# Tuning a nanobody against a helix-turn-helix regulator

The target, a helix-turn-helix transcriptional regulator from Bacilli: MSNSLGERVRQKRLSLNLTVQELAQKADVSASYIYAIESGQRGSRIEKLSKIAKALETSLPDIWPYDA

The starting nanobody: DVQLVESGGGLVQAGGSLRLSCAASGFTFSDYYMYWGRQAPGKGREWVSGIDPSGDPLAYASSVKGRFTISRDNAKNTLYLQMNNLKPEDTALYYCVKIALPANYEVSGGRLPLYWGQGTQVTVSS

Structure prediction before any mutation:
Amino acid sequence: MSNSLGERVRQKRLSLNLTVQELAQKADVSASYIYAIESGQRGSRIEKLSKIAKALETSLPDIWPYDA
Amino acid sequence: DVQLVESGGGLVQAGGSLRLSCAASGFTFSDYYMYWGRQAPGKGREWVSGIDPSGDPLAYASSVKGRFTISRDNAKNTLYLQMNNLKPEDTALYYCVKIALPANYEVSGGRLPLYWGQGTQVTVSS
């Protein structure tokens, strides 16, 4: 079962009781951008992903898998 | 070659303070997101905090909020972590971490590439 970037973003957003629109506003990105990320349809710039991670009160390496 | 050299660790009594430094070289420091991570004995790695290229702090781990402050000096290619009111549970090897891709880089999958320093030990006695 994939534990993708989009899935991790969605799960963190839901744990904070945020709608897609609310996350988008916190992260200063469009709602359509959040939908695309959560669905796995696109990549993102490091800067935008970092803004999303901050809005989710977490770090980028927590939502994007890395090699140890 | 990318080098990340941490310093400033040591033995300190609970309630004390330390300031960690990470001297960076081999890349354009001001283009990159930087993090402090830590690993306590017998535990997995924990992300302490990150900082954007312009010096704005990112999220802090809940266990360190209000006590730790991340900062950077782009003119000196140095990342800092000010640690106040230290507790025994802060005992860990602290790593300077660079996200290997610059802030404006676009990715569409794969794993997040990271560079890790060797770490500096912080030991907090009760």

The site spans target residues 42–68, including helical Ile46, Glu47, Lys54, Leu60 and Pro61 and loop residues Ser44 and Trp64 to Asp67. All three nanobody CDRs and framework Trp47 touch it. Numbering is sequential along each chain rather than antibody-style, and every mutation is in the binder. Structures and binding effects here are computed from modelled interfaces, not measured.

## 1. Position 35

In CDR1, Tyr35 rests against target Ser59 and Pro61 and hydrogen-bonds to the Leu60 backbone. Is p.Tyr35Phe harmful or helpful?

Result: Harmful, the prediction says. Phe35 keeps only target Pro61. Losing the hydroxyl, and with it the hydrogen bond, is the likely cost.

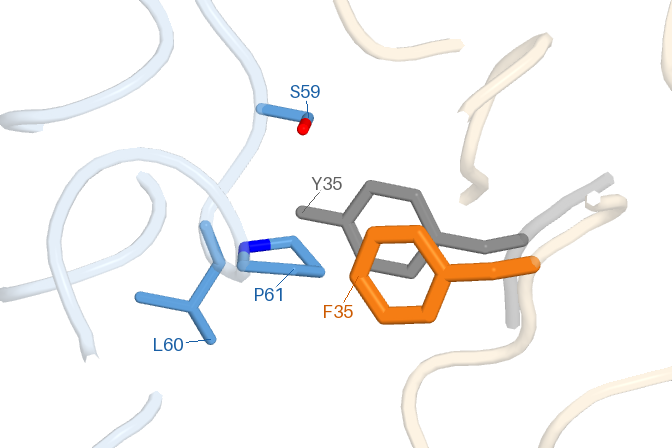
p.Tyr35Phe beside target Ser59, Leu60 and Pro61, with the old side chain gray, the new one orange and target residues blue. Here and below, any dashes link polar atoms that lie close in one sampled model; some don't hold up in repeat predictions, and the text doesn't count them.

## 2. Positions 35 and 104

Tyr35 contacts target residues 59–61, while Asn104 in CDR3 only grazes target Arg45. Would p.Tyr35Val/p.Asn104Asp make a stronger or a weaker candidate?

Result: Weaker, as modelled. Val35 touches only target Pro61, and Asp104 forms no salt bridge with target Arg45. The missing tyrosine hydrogen bond may matter again, though the two effects cannot be separated.

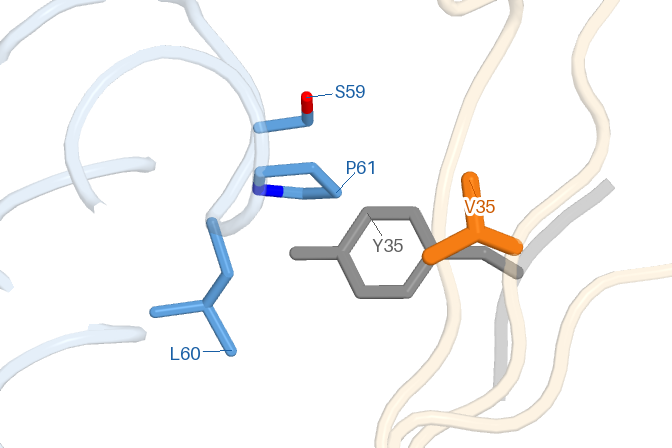
p.Tyr35Val near target Ser59, Leu60 and Pro61.

## 3. Position 106

Glu106 in CDR3 lies against target Ser44. Imagine a binder differing from the running best only by p.Glu106Tyr. How would its affinity compare?

Result: Higher predicted affinity, so this becomes the running best. Tyr106 covers target Gly43 and Ser44 and hydrogen-bonds to the Gly43 backbone. Glycine leaves the main chain accessible, which probably suits a flat ring with a polar tip.

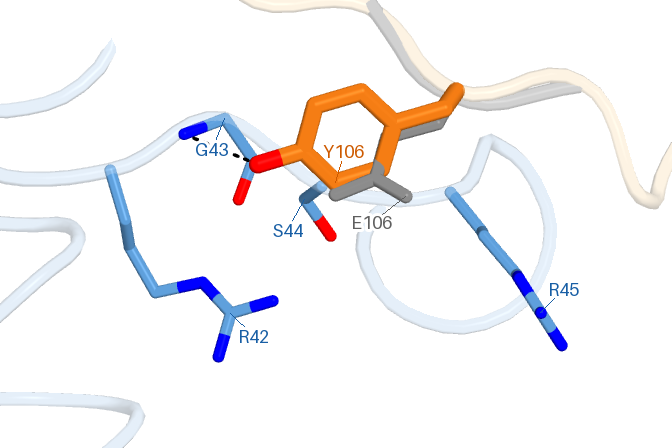
p.Glu106Tyr beside target residues Arg42 to Arg45.

## 4. Position 114

Leu114 in CDR3 leans on target Tyr66. Does p.Leu114Lys hurt or help?

Result: It is predicted to hurt badly. Lys114 leaves target Tyr66 for Pro61 and the Pro65 backbone, and binder Tyr35 loses its hydrogen bond. A charged chain seems a poor replacement for leucine against an aromatic ring.

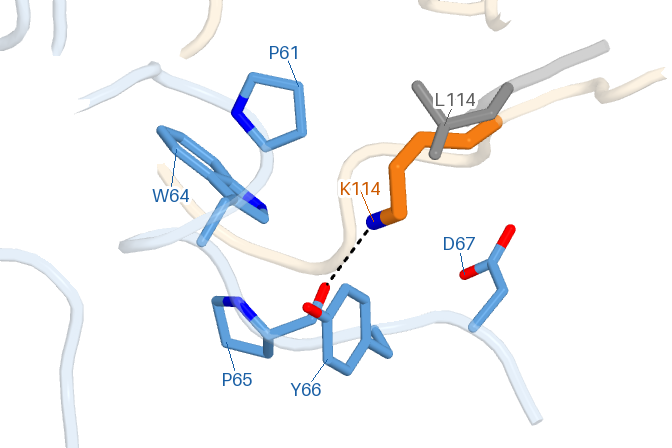
p.Leu114Lys near target Pro61 and Trp64 to Asp67.

## 5. Position 57

The backbone of Pro57 in CDR2 hydrogen-bonds to target Lys54. Is the p.Pro57Met variant a stronger or a weaker candidate?

Result: Much weaker, by prediction. Met57 touches target Ser50 and Lys54, but binder Tyr35 loses its hydrogen bond and binder Trp47 slips off target Pro61 and Tyr66. Proline's rigidity may help hold this face in register.

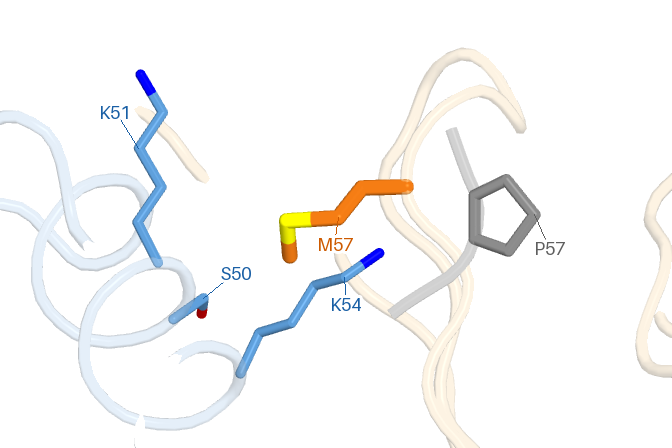
p.Pro57Met near target Ser50, Lys51 and Lys54.

## 6. Position 111

Arg111 in CDR3 touches target Pro65 and forms a salt bridge with target Asp67. What happens to affinity with p.Arg111Tyr alone?

Result: Predicted affinity falls. Tyr111 spreads along target residues 65–68, but that wider contact apparently cannot repay the lost charge pair.

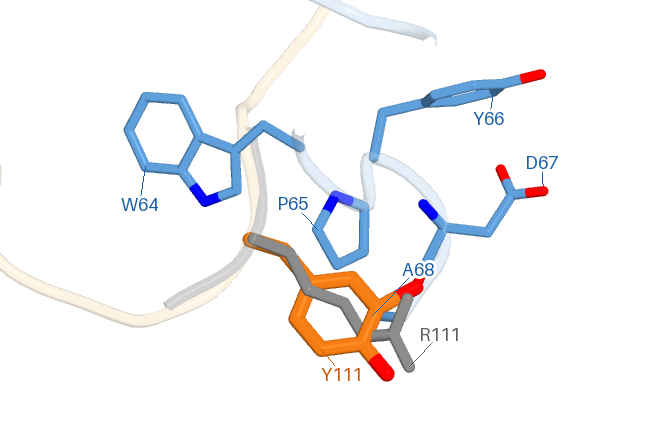
p.Arg111Tyr beside target residues Trp64 to Ala68.

## 7. Position 108

Ser108 in CDR3 just brushes target Gly43. Is p.Ser108Thr harmful or helpful?

Result: Helpful in the model, and it joins Tyr106 in the running best. Thr108 only skims target Met1 and Gly43, and binder Val107 loses contact with target Ile46. The contacts do not explain the gain.

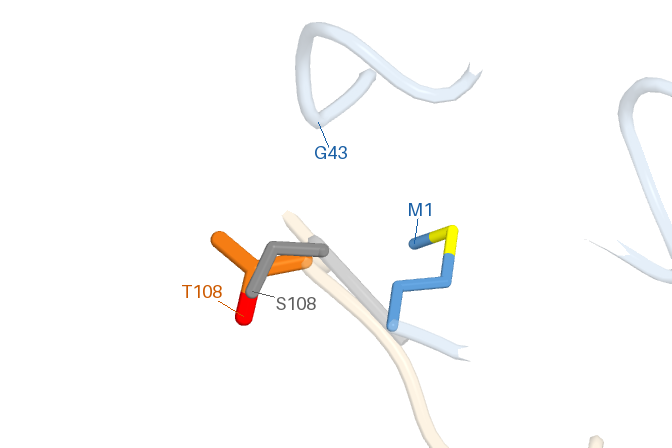
p.Ser108Thr near target Met1 and Gly43.

## 8. Position 105

Tyr105 in CDR3 shares a backbone-to-backbone hydrogen bond with target Ile46. Would p.Tyr105Asp strengthen or weaken the candidate?

Result: It is expected to weaken it. Asp105 retains the bond, so the contacts offer no explanation. The ring might support the loop's own shape.

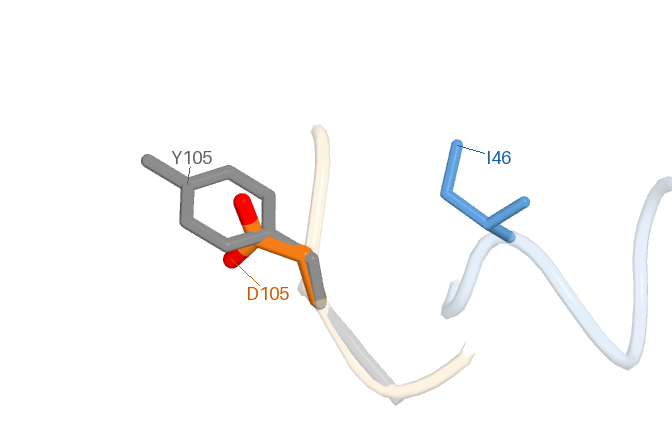
p.Tyr105Asp next to target Ile46.

## 9. Position 111

With Thr108 in place, Arg111 touches target Pro65 and Tyr66 and still pairs with Asp67. How does affinity compare if p.Arg111Tyr is made on this background?

Result: Predicted affinity is again lower. Tyr111 lines target residues 65–68 without a salt bridge, reinforcing the inference that positive charge matters here.

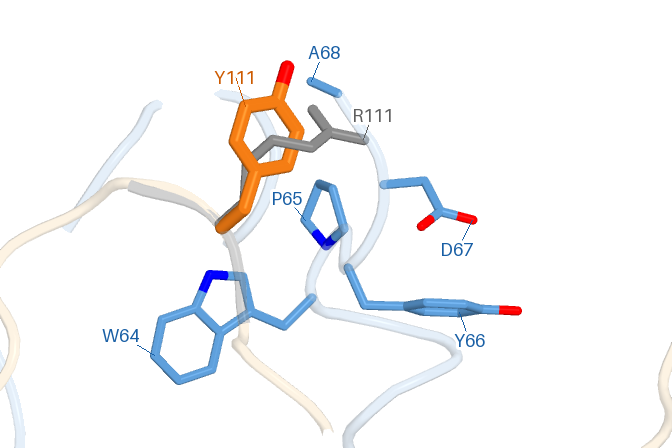
p.Arg111Tyr in the Thr108 binder, beside target residues Trp64 to Ala68.

## 10. Positions 103 and 112

In CDR3, Ala103 makes a backbone hydrogen bond with target Glu47. Leu112 nestles among target Leu60, Pro61, Trp64 and Tyr66, its backbone bonded to that of Pro65. Is p.Ala103Gly/p.Leu112Tyr harmful or helpful?

Result: Very harmful, as predicted. Gly103 bonds to the backbones of target Ile46 and Glu47. Tyr112 shifts toward target residues 64–67, abandoning Leu60 and Pro61, and binder Arg111 loses its salt bridge. Tyrosine may be too bulky for this hydrophobic patch, though glycine's flexibility could also contribute.

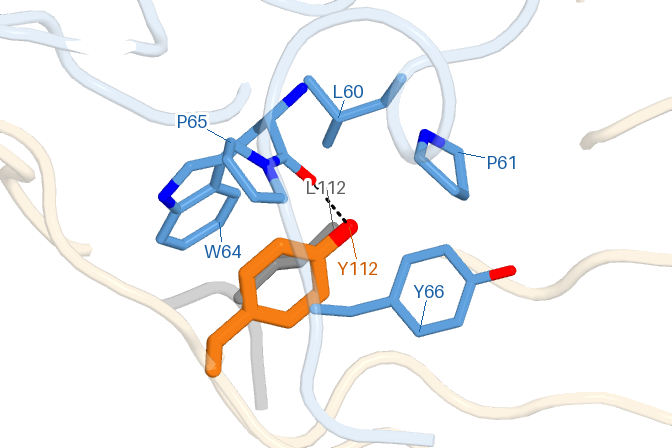
p.Leu112Tyr among target Leu60, Pro61, Trp64, Pro65 and Tyr66.

## 11. Position 35

Tyr35 still meets target Ser59, Pro61 and the Leu60 backbone. Would p.Tyr35Ser give a stronger or a weaker candidate?

Result: Far weaker, the model suggests. Ser35 holds no lasting contact with the target. A hydroxyl is probably of little use without the ring that carries it across the gap.

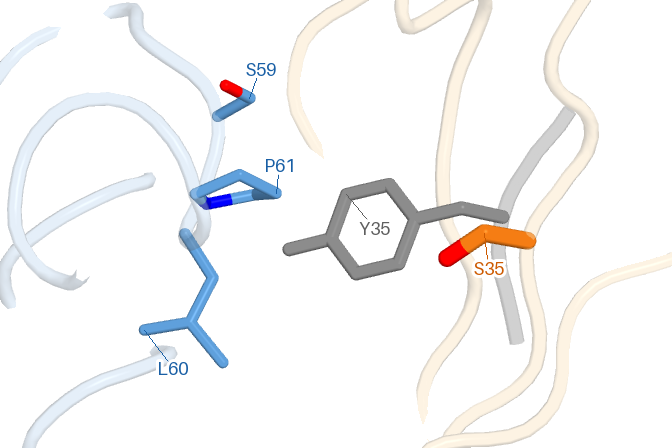
p.Tyr35Ser opposite target Ser59, Leu60 and Pro61.

## 12. Positions 58 and 106

Leu58 in CDR2 rests on target Lys54, and Tyr106 covers target Gly43 and Ser44. Imagine adding only p.Leu58Ser/p.Tyr106Arg. How would affinity compare?

Result: Much lower predicted affinity. Ser58 gives up target Lys54. Arg106 keeps the bond to the target's Gly43 backbone but sits close to its Arg42 and Arg45. Lost packing, charge repulsion or both could be responsible.

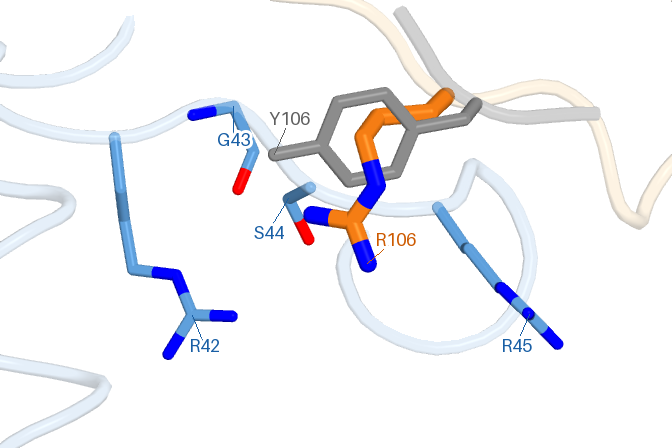
p.Tyr106Arg beside target residues Arg42 to Arg45.

## 13. Positions 33 and 103

Tyr33 in CDR1 lies against target Ile46, Glu47 and Ser50, while Ala103 bonds to target Glu47 through its backbone. Does p.Tyr33Ile/p.Ala103Phe hurt or help?

Result: It is predicted to help, and both mutations enter the running best. Ile33 makes only faint contact. Phe103 keeps the backbone bond and adds packing against target Glu47, while binder Tyr35 and Val107 pick up target Leu60 and Ile46, respectively. The new ring may partly replace the old one, but neither mutation can be credited alone.

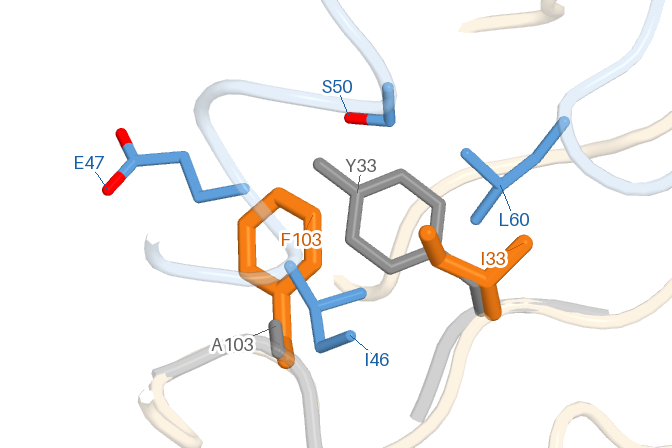
p.Tyr33Ile/p.Ala103Phe near target Ile46, Glu47, Ser50 and Leu60.

## 14. Positions 108 and 114

Thr108 grazes target Gly43, and Leu114 leans on target Tyr66. Is the p.Thr108Ile/p.Leu114Tyr variant stronger or weaker?

Result: Much weaker, as computed. Ile108 remains peripheral. Tyr114 touches target Tyr66 and Pro61, while binder Leu112 loses Pro61 and binder Arg111 loses a hydrogen bond to the Tyr66 backbone. The ring may crowd its neighbours, although Ile108 could share the blame.

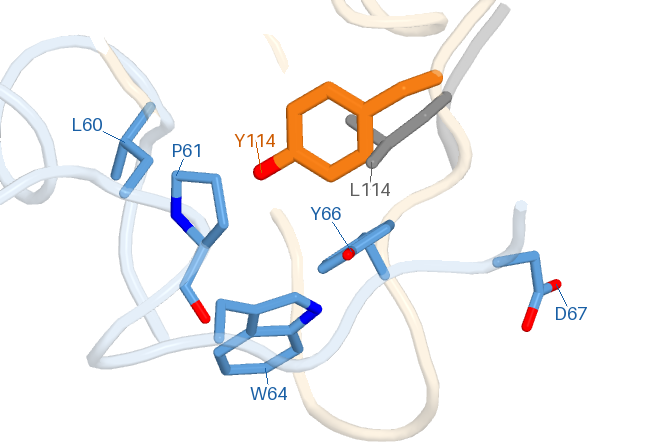
p.Leu114Tyr near target Leu60, Pro61, Trp64, Tyr66 and Asp67.

## 15. Position 112

Leu112 now sits against target Leu60, Pro61 and Trp64, with a backbone bond to Pro65. How would affinity compare after p.Leu112Ser?

Result: Predicted affinity drops sharply. Ser112 keeps only target Trp64, and binder Arg111 lets go of target Tyr66. Serine is probably too small and polar to cover a patch that leucine fits.

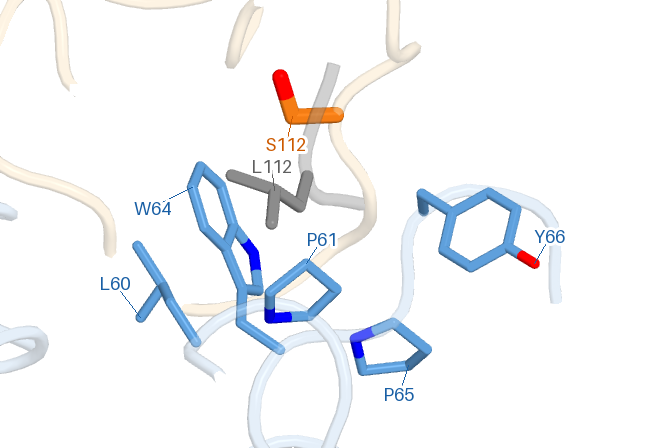
p.Leu112Ser among target Leu60, Pro61, Trp64, Pro65 and Tyr66.

## 16. Positions 35 and 103

Tyr35 covers target residues 59–61 and bonds to the Leu60 backbone, while Phe103 meets target Glu47. Is p.Tyr35Arg/p.Phe103Leu harmful or helpful?

Result: Very harmful, by prediction. Leu103 engages both target Ile46 and Glu47, but Arg35 keeps only target Pro61. Earlier variants make position 35 the likelier cause, though this pair cannot prove it.

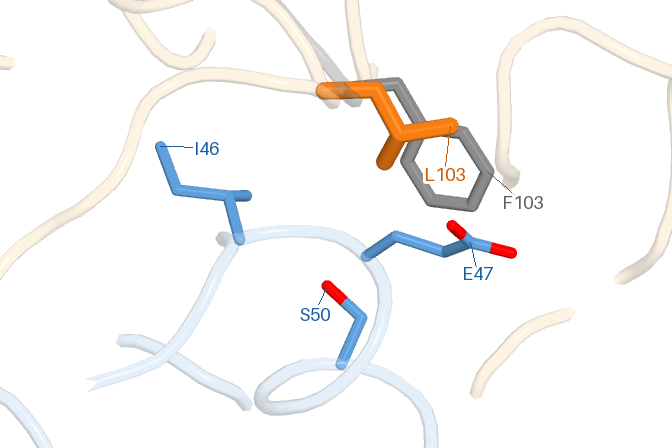
p.Phe103Leu beside target Ile46, Glu47 and Ser50.

## What this target wants

The best design overall is variant 13, carrying p.Tyr33Ile/p.Ala103Phe/p.Glu106Tyr/p.Ser108Thr. It is predicted to bind far better than the start, with a confidently modelled interface.

Its sequence: DVQLVESGGGLVQAGGSLRLSCAASGFTFSDYIMYWGRQAPGKGREWVSGIDPSGDPLAYASSVKGRFTISRDNAKNTLYLQMNNLKPEDTALYYCVKIALPFNYYVTGGRLPLYWGQGTQVTVSS

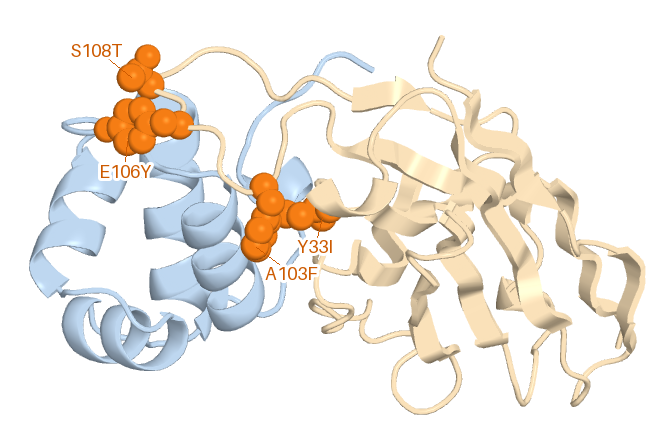
The final complex, with the target pale blue, the binder pale orange and side chains that differ from the start as orange spheres.

The predictions favor a close fit around target Leu60, Pro61, Trp64 and Tyr66. Binder position 35 wants tyrosine, whose ring packs while its hydroxyl reaches the backbone. Positions 112 and 114 do best with leucine, a medium-sized hydrophobic side chain. Nearby, Arg111 supplies a positive charge for target Asp67, and in CDR2 the models prefer rigid Pro57 by target Lys54.

Along target residues 43–47, CDR3 binds largely through backbone hydrogen bonds. Here the predictions favor tyrosine at binder positions 105 and 106, threonine at 108, and Phe103 together with Ile33.

They argue against replacing Tyr35, putting small polar or charged residues in place of the two leucines, or trading the salt bridge for more surface contact. Paired mutations suggest, less firmly, avoiding bulky rings at 112 and 114 and positive charge near target Arg42 and Arg45.